The target was immunity protein 35 of a polymorphic toxin system from Oxalobacteraceae, possibly a single domain of it.

Target sequence: MMISADAAQAMILQFCEGDTQSPRYVKHAIQCCILSERGDYWIIRANSEAYVVHGRSEHCYVGVNAFLLDVLSGKIETVVSGNRVSHYLQDKYDVRDAAGQAYVLEPAFERSDKAAVVRLRQTLACRLPHALALLSPEHRSWLTGQRRVMQWAQRELMANGVATEVMLRPGPGGALHIPEQIWHWDLLLAELKRLPGLV

Starting nanobody, numbered sequentially along the chain: QVQLQESGGGLVQPGGSLRLSCAASGFTFSGYSMRWYRQAPGEEREFVAFISMSGSYTNYADSVKGRFTISRDNGKNTLYLQMNSLKPEDTAVYFCVADDVYDPPSWGQGTQVTVSS

Computed backbone of the complex, before any changes:
């Protein structure tokens, strides 16, 4: 039985407000309540009534972007203000979709594609034996991490003429884990130069 | 992408009326509480009115209570502000505001209301 929008809002208000008899009680109001794209969460924003209803900006709490309320269980998750709700949800869904597997970035060409091998060598500033090692079964799993990060790395590599593919694998193998803090080409390139096949 | 477009502003004499509209697109309008703000030249933006997601609860700034009515039509994705008994001090650019769950709050471009003889 799915928790109704009204019930979800009441649960979030109670979560934010706590005991109405507390001297620290601050009445809250719902800013938005929408269903997630997959229909499994209520996405709710709430803040002080003074801010939401009366427009008093000095009463706006910071630190929480939104709440996710599971439509079946009523479990509440908090999306902190440094995190976009869209990224939080996508990452959550990607983990669920992976079903225990790892997202891995792999080359999308073979050693027989000589032009691609040249582009790889030039991009990594490495010798031919090292480029060929990165295409071997032992080393072709280059990077692992969140699907969003793998997709970003894929786009950066494509822009530099190196075709790759994001794959699901039973495990990360020898792939180097990279976190979302790797957000610029120079940082990505530095990680790529750490690949075992180059040593 | 959240988009808000205000309309219905204009020049009106003191004591007159205007109805502002805010057309919303790119989001689930019925899932958002909505607000009107206004800004006179050289002033900071001022809260005018609030309406809950269903439209069942409203609140107004003291300066407009009894003269302005906020309403919404969730079937047409439109927010309204009925402004009656207009005064020169109501002269401002009026903005509708929605909090986007995924992004910072979205503001419309505004519609000018001028109350003058």
């Amino acid at each position: 039985m799915m928790i109704s929008a009204d019930a979800a809002q009441a649960m979030i208000l109670q979560f934010c407000e706590g005991d109405t008899q507390s001297p620290r009680y601050v009445k809250h109001a719902i800013q938005c309540c929408i269903l997630s794209e997959r229909g499994d969460y209520w996405i709710i924003r709430a803040n002080s009534e003074a801010y939401v209803v009366h427009g008093r900006s000095e009463h706006c709490y910071v630190g929480v972007n939104a709440f996710l309320l599971d439509v079946l269980s009523g479990k509440i998750e908090t999306v902190v203000s440094g995190n976009r709700v869209s990224h939080y949800l996508q990452d959550k869904y990607d983990v669920r979709d992976a079903a225990g597997q790892a997202y891995v970035l792999e080359p999308a060409f073979e050693r027989s594609d000589k032009a691609a091998v040249v582009r790889l060598r030039q991009t990594l500033a490495c010798r031919l034996p090292h480029a060929l090692a990165l295409l071997s079964p032992e080393h072709r799993s280059w990077l692992t991490g969140q699907r969003r990060v793998m997709q970003w790395a894929q786009r950066e590599l494509m822009a530099n003429g190196v075709a790759t593919e994001v794959m699901l694998r039973p495990g990360p193998g020898g792939a180097l884990h990279i976190p979302e803090q790797i957000w610029h080409w120079d940082l990505l390139l530095a990680e790529l130069k750490r690949l075992p096949g180059l040593v | 992408q959240v988009q808000l477009q205000e309309s219905g502003g204009g020049l009106v004499q003191p004591g007159g009326s205007l109805r502002l509209s805010c057309a919303a697109s790119g989001f689930t309008f019925s899932g958002y509480s909505m607000r009107w703000y206004r800004q006179a030249p050289g002033e900071e933006r001022e809260f005018v009115a609030f309406i809950s997601m269903s439209g069942s609860y409203t609140n107004y700034a003291d300066s407009v209570k009894g003269r302005f009515t906020i309403s919404r039509d969730n079937g047409k994705n439109t927010l309204y502000l009925q402004m009656n008994s207009l005064k020169p001090e109501d002269t401002a650019v009026y903005f509708c505001v929605a909090d986007d769950v995924y992004d910072p709050p979205s503001w419309g471009q505004g519609t000018q209301v001028t109350v003058s003889s």

All structures and outcomes described here were computed rather than measured.

## Step 1: D100P and D103L

Following D100P and D103L in CDR3, the binder was predicted to bind far more weakly than the starting design, the first incumbent. D100's backbone had hydrogen-bonded to target R45, which D103 grazed. The variant could not be placed reliably; losing two negative charges near an arginine may have contributed.

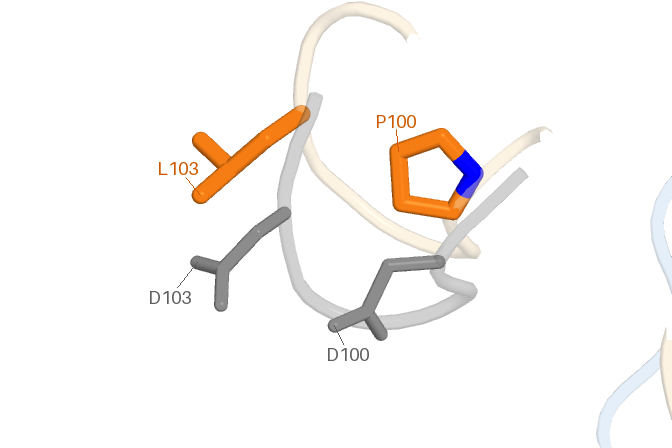
D100P and D103L, with old side chains gray and new ones orange; target residues, blue elsewhere, are too distant to appear. Each close-up shows one of several predicted models, with close polar atoms joined by dashes; the text follows the consensus of the predictions, so the two can differ.

## Step 2: Y32S, R35M and V101G

Y32S and R35M in CDR1 were modeled with V101G in CDR3 and appeared to impair binding severely. Y32 and V101 had both packed against target C32 and I34, while R35 brushed target Y51 and V52. No dependable pose emerged, and no single mutation could be blamed.

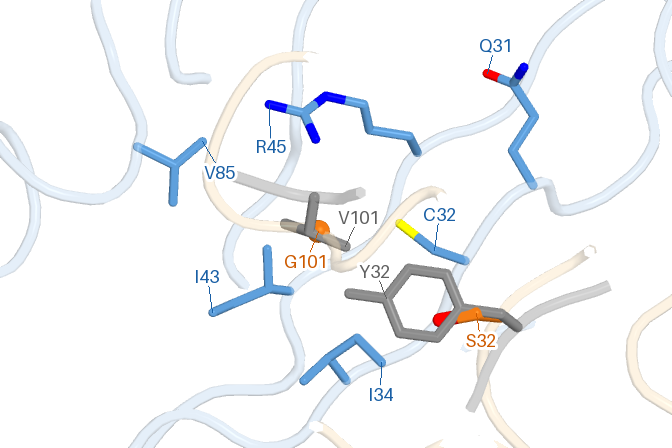
V101G and Y32S beside target C32, I34, I43 and R45.

## Step 3: Y32R, R35K and D103R

The binder was changed by Y32R, R35K and D103R, and predicted binding suffered. Its placement was uncertain, but arginines plausibly suited neither the nonpolar surface of target C32 and I34 nor the neighborhood of positively charged target R45.

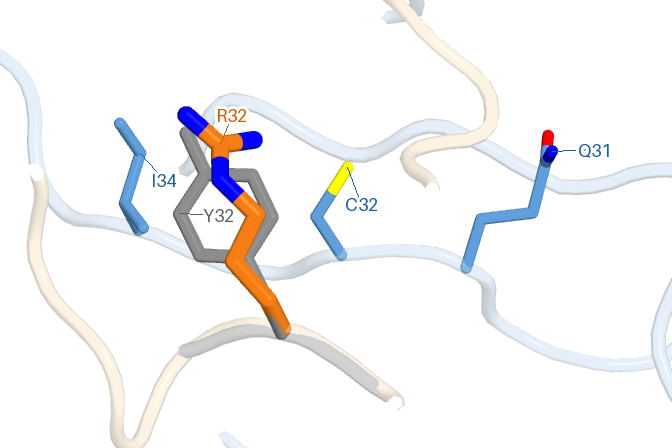
Y32R, overlaid on the earlier pose, with target Q31, C32 and I34.

## Step 4: G31N and R35Y

After G31N and R35Y, computed binding deteriorated sharply. G31 in CDR1 had formed a backbone-to-backbone hydrogen bond with C33 on a target strand. Either a side chain there or a ring at position 35 might have disturbed the fit, but no trustworthy pose was available to tell.

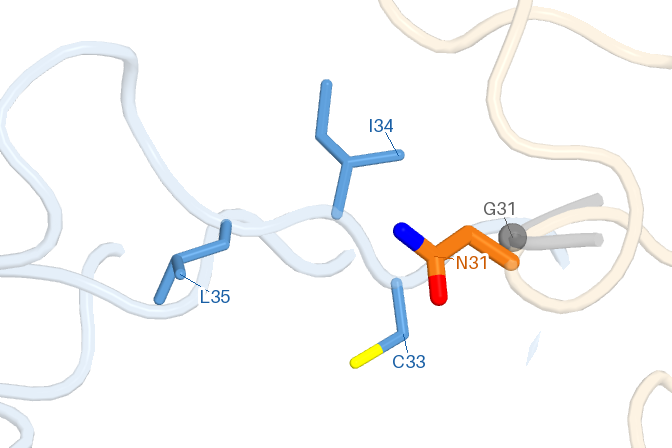
G31N with target C33, I34 and L35.

## Step 5: N59S

Adding N59S in CDR2 was expected to tighten binding, and this design became the incumbent. Like asparagine, serine packed against V53 and hydrogen-bonded to H54 on a target helix, so the contacts did not explain the gain.

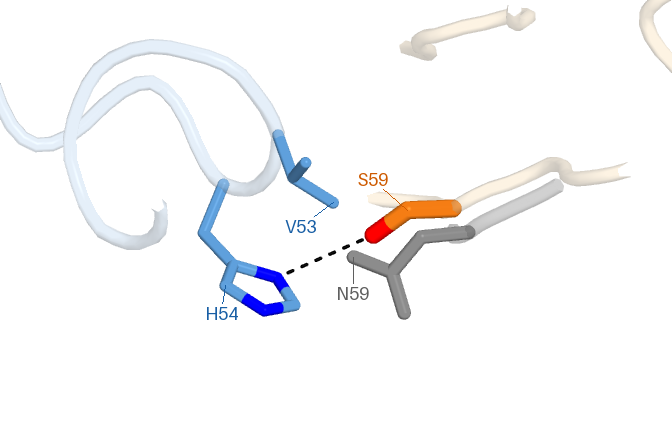
N59S with target V53 and H54.

## Step 6: M53I, D100P and V101D

Following M53I, D100P and V101D, the binder was predicted to bind more weakly. In CDR2, I53 kept methionine's contacts with target C32 and C33 but missed I30. P100 lost the backbone hydrogen bond to target R45, and charged D101 gave up valine's packing on target C32 and I34. Binder S59 also left target V53. These losses apparently outweighed new contacts from binder T28 to target I34 and binder R35 to target Y51.

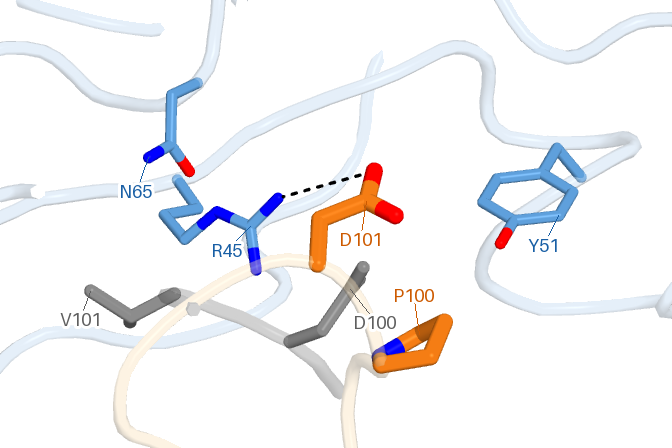
V101D and D100P with target R45, Y51 and N65, the old binder overlaid on the new pose.

## Step 7: F50L, D99T and D100N

Modeled together, F50L, D99T and D100N appeared to impair binding greatly, leaving no credible pose. F50 in CDR2 had rested on target V52 and V53. In CDR3, D99 had hydrogen-bonded to target Q31 and formed a salt bridge with target R45. Lost aromatic surface, lost charge or both could have been responsible.

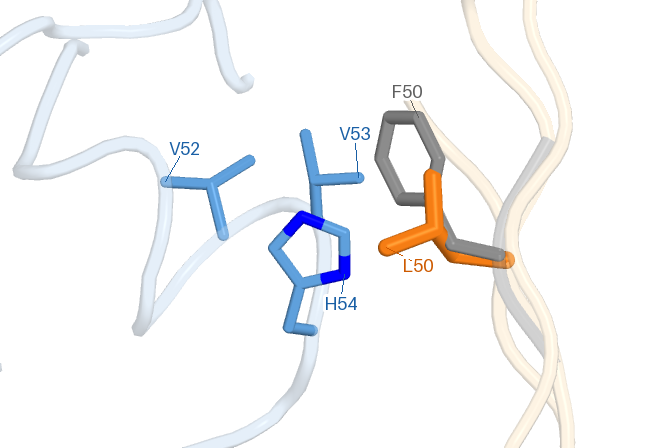
F50L, overlaid on the earlier pose, with target V52, V53 and H54.

## Step 8: G31F, S33N and F50L

The binder received G31F, S33N and F50L, and a large predicted loss followed. G31 and S33 had paired with the backbone of target C33 and Q31, respectively. The variant's position was unresolved; larger side chains may have crowded this pairing, although F50L confounded the comparison.

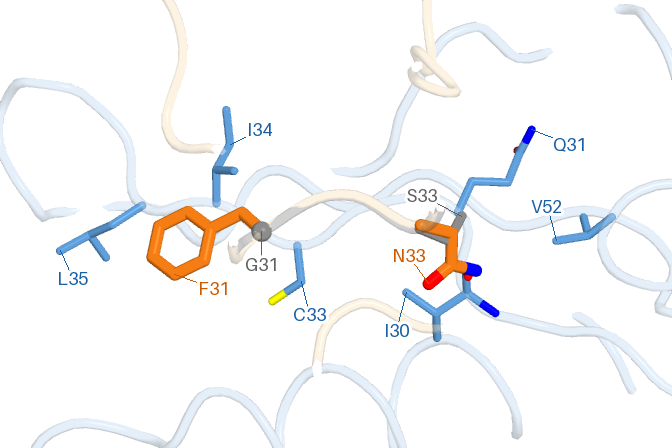
S33N and G31F, overlaid on the earlier pose, with target I30, Q31, C33 and I34.

## Step 9: V101Y

After V101Y alone, computed binding deteriorated steeply, with no reliable pose. Valine had packed on target C32 and I34. Together with the glycine and aspartate variants, this suggested a site suited to a compact hydrophobic side chain.

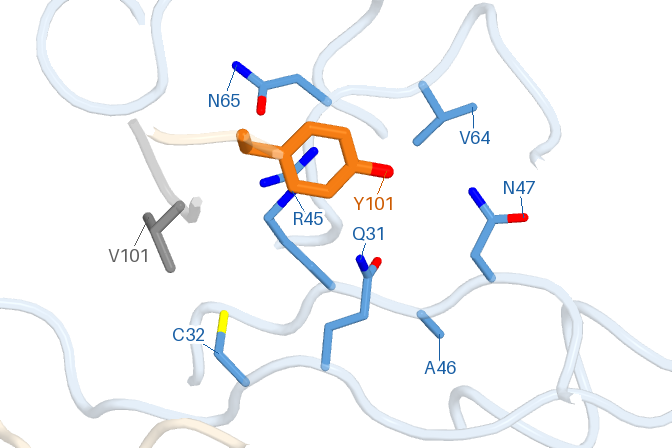
V101Y, overlaid on the earlier pose, with target Q31, C32, R45 and V64.

## Step 10: S33T

Adding S33T was expected to make little difference, and the incumbent stayed. Threonine preserved serine's packing on target Q31 and its hydrogen bonds to that residue's backbone, consistent with a hydroxyl retained and a methyl tolerated.

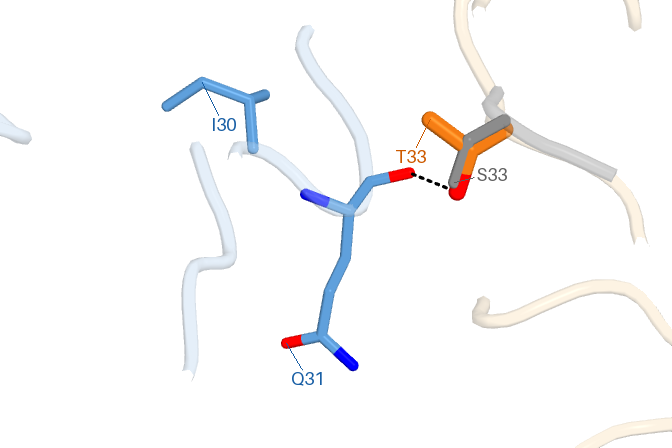
S33T with target I30 and Q31.

## Step 11: T28P

Following T28P in CDR1, the binder was predicted to bind about as strongly as before. Proline packed against target I34, which threonine had only skimmed, but the closer contact brought no clear benefit and was not kept.

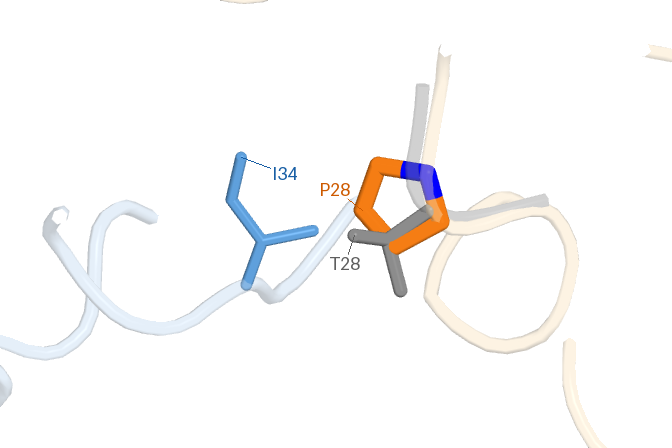
T28P with target I34.

## Step 12: T28D and F50L

T28D and F50L, modeled as a pair, appeared to impair binding heavily, and the complex could not be placed with confidence. Aspartate put a charge near hydrophobic target I34, while leucine removed the ring covering target V52 and V53. Every variant carrying F50L had fared badly, though it was never tested alone.

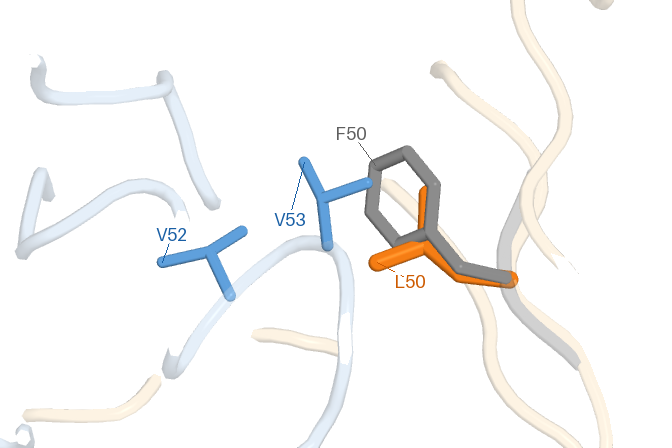
F50L, overlaid on the earlier pose, with target V52 and V53.

## Step 13: D99S

The binder was changed by D99S alone, and predicted binding fell sharply. No convincing pose remained. Serine was probably too short to replace aspartate's contact with target Q31, and it could not form the salt bridge to target R45.

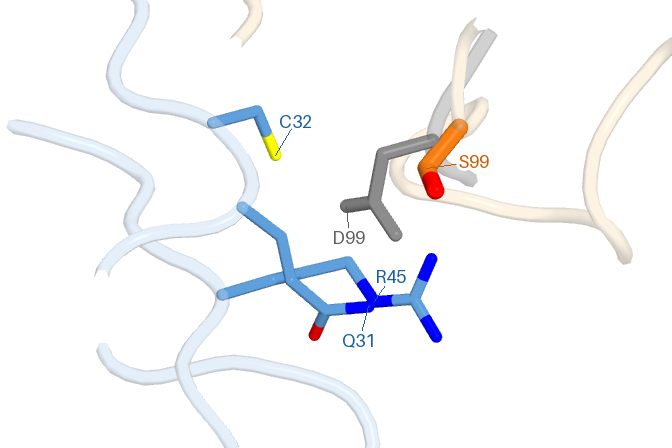
D99S with target Q31, C32 and R45.

## Step 14: Y57R

After Y57R in CDR2, computed binding improved, giving a new incumbent. Arginine retained tyrosine's packing on target V53 and also reached target E49, packing against it and forming a salt bridge. This charge pairing was the likely source of the gain.

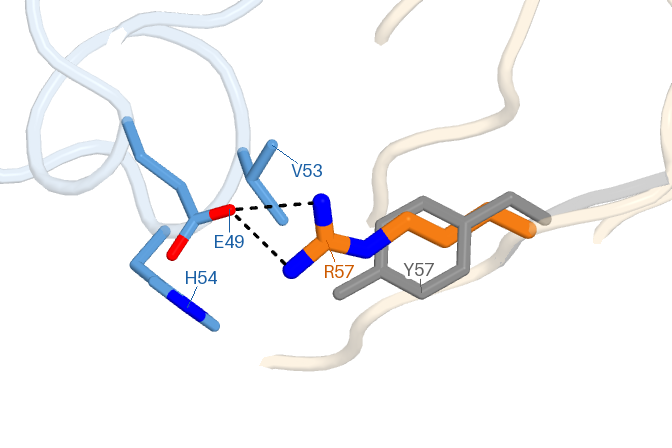
Y57R with target E49, V53 and H54.

## Step 15: D100T, Y102E and D103E

Adding D100T, Y102E and D103E was expected to tighten binding, and all three entered the incumbent. T100 kept the backbone hydrogen bond to target R45. E102 gave up tyrosine's packing on target I34 and I43, but lay against target R84 and V85 and hydrogen-bonded to S86 and the V85 and S86 backbone. The longer E103 formed a salt bridge with target R45, which aspartate had scarcely reached.

Binder V101 lost its contact with target C32 and a backbone hydrogen bond to R45. Better pairing with this basic, polar patch probably compensated, although no mutation could be credited separately.

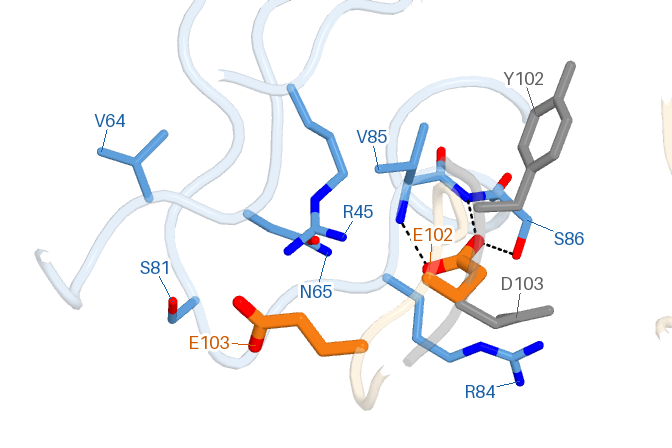
Y102E and D103E with target R45, N65, R84, V85 and S86.

## Step 16: S59N

Following the reversion S59N, the binder was predicted to bind about as well as the incumbent, which kept serine. Both residues packed on target V53 and hydrogen-bonded to its backbone and to H54. Serine's earlier advantage thus seemed to depend on the surrounding design.

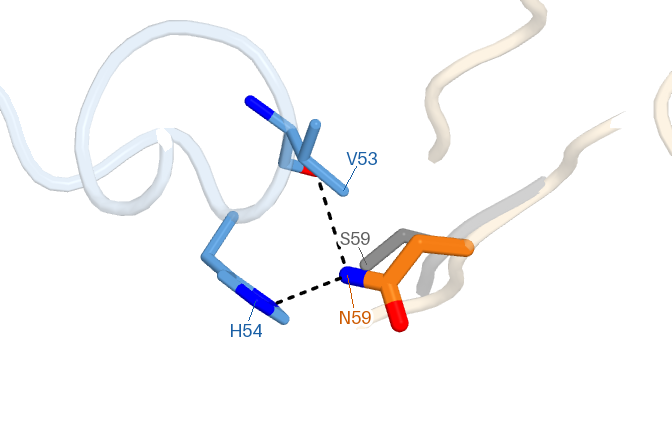
S59N with target V53 and H54.

## Step 17: D99H

D99H appeared to leave modeled binding essentially unaffected and was not adopted. Histidine kept the packing on target Q31 and added target Y51, while binder R35 gained contact with target V52. Incumbent D99 no longer bridged to target R45, now paired with binder E103, which may have made its charge dispensable.

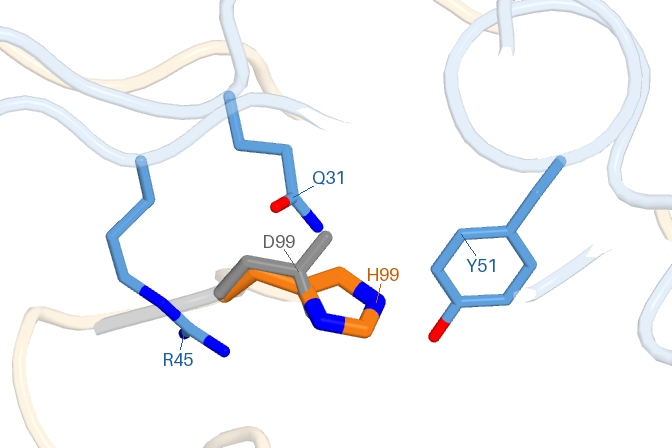
D99H with target Q31, R45 and Y51.

## Step 18: Y32S and S33T

The binder was changed by Y32S and S33T, and predicted binding strengthened, so both were kept. S32 only brushed target C32 and I34, where tyrosine had packed. T33 retained the hydrogen bonds to target Q31 and added packing there. Binder T28 settled onto target I34, while binder R57 lost packing on target E49 but kept its salt bridge.

Removing the ring may have let CDR1 reseat, but S33T had been tested alone only in an earlier incumbent, so the credit remained shared. The result also showed that Y32S, part of the loss in step 2, was not harmful in every setting.

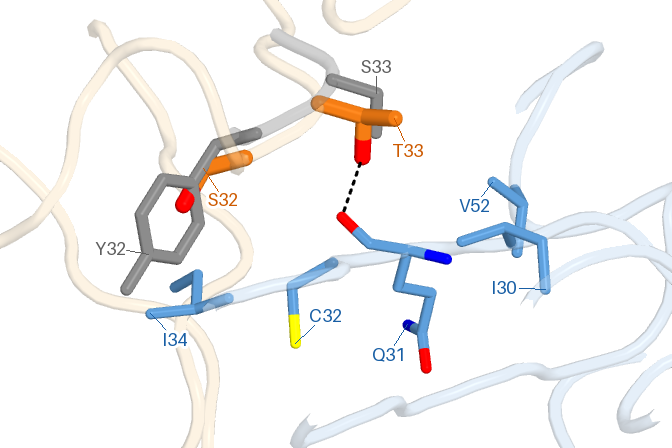
S33T and Y32S with target I30, Q31, C32 and I34.

## What the target favored

The best design carried Y32S, S33T, Y57R, N59S, D100T, Y102E and D103E. It had a confidently modeled interface and was predicted to bind far better than the starting nanobody.

Final sequence: QVQLQESGGGLVQPGGSLRLSCAASGFTFSGSTMRWYRQAPGEEREFVAFISMSGSRTSYADSVKGRFTISRDNGKNTLYLQMNSLKPEDTAVYFCVADTVEEPPSWGQGTQVTVSS

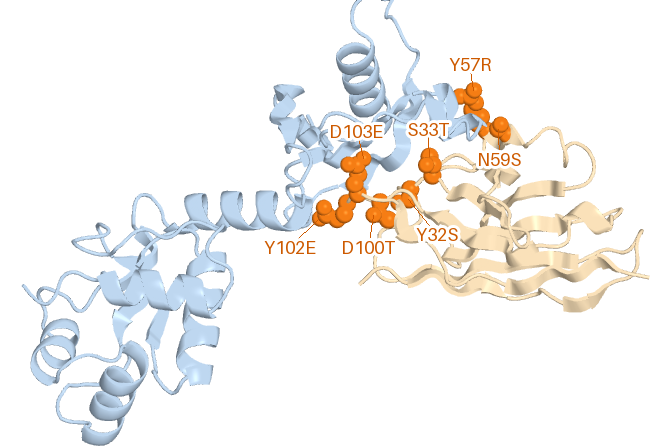
The final complex, with the target pale blue, the binder pale orange and mutated side chains as orange spheres.

Along the target strand from I30 to I34, the predictions favored backbone pairing through binder G31 and a serine or threonine at 33, supported by hydrophobic M53 and compact V101. Position 32 did not need a ring in the final setting. At target V52 through G55, they favored keeping binder F47 and F50, with a small hydrogen-bonding residue at 59. Complementary charges accompanied the other gains: binder R57 faced target E49, and binder E102 and E103 paired with target R84 and R45.

The predictions argued most directly against tyrosine at binder position 101 and against serine at 99 while that position held the salt bridge to target R45. More tentatively, because these mutations came only in combinations, they disfavored side chains at 31, leucine at 50, proline at 100, glycine or aspartate at 101, and loss of the negative charge at 103.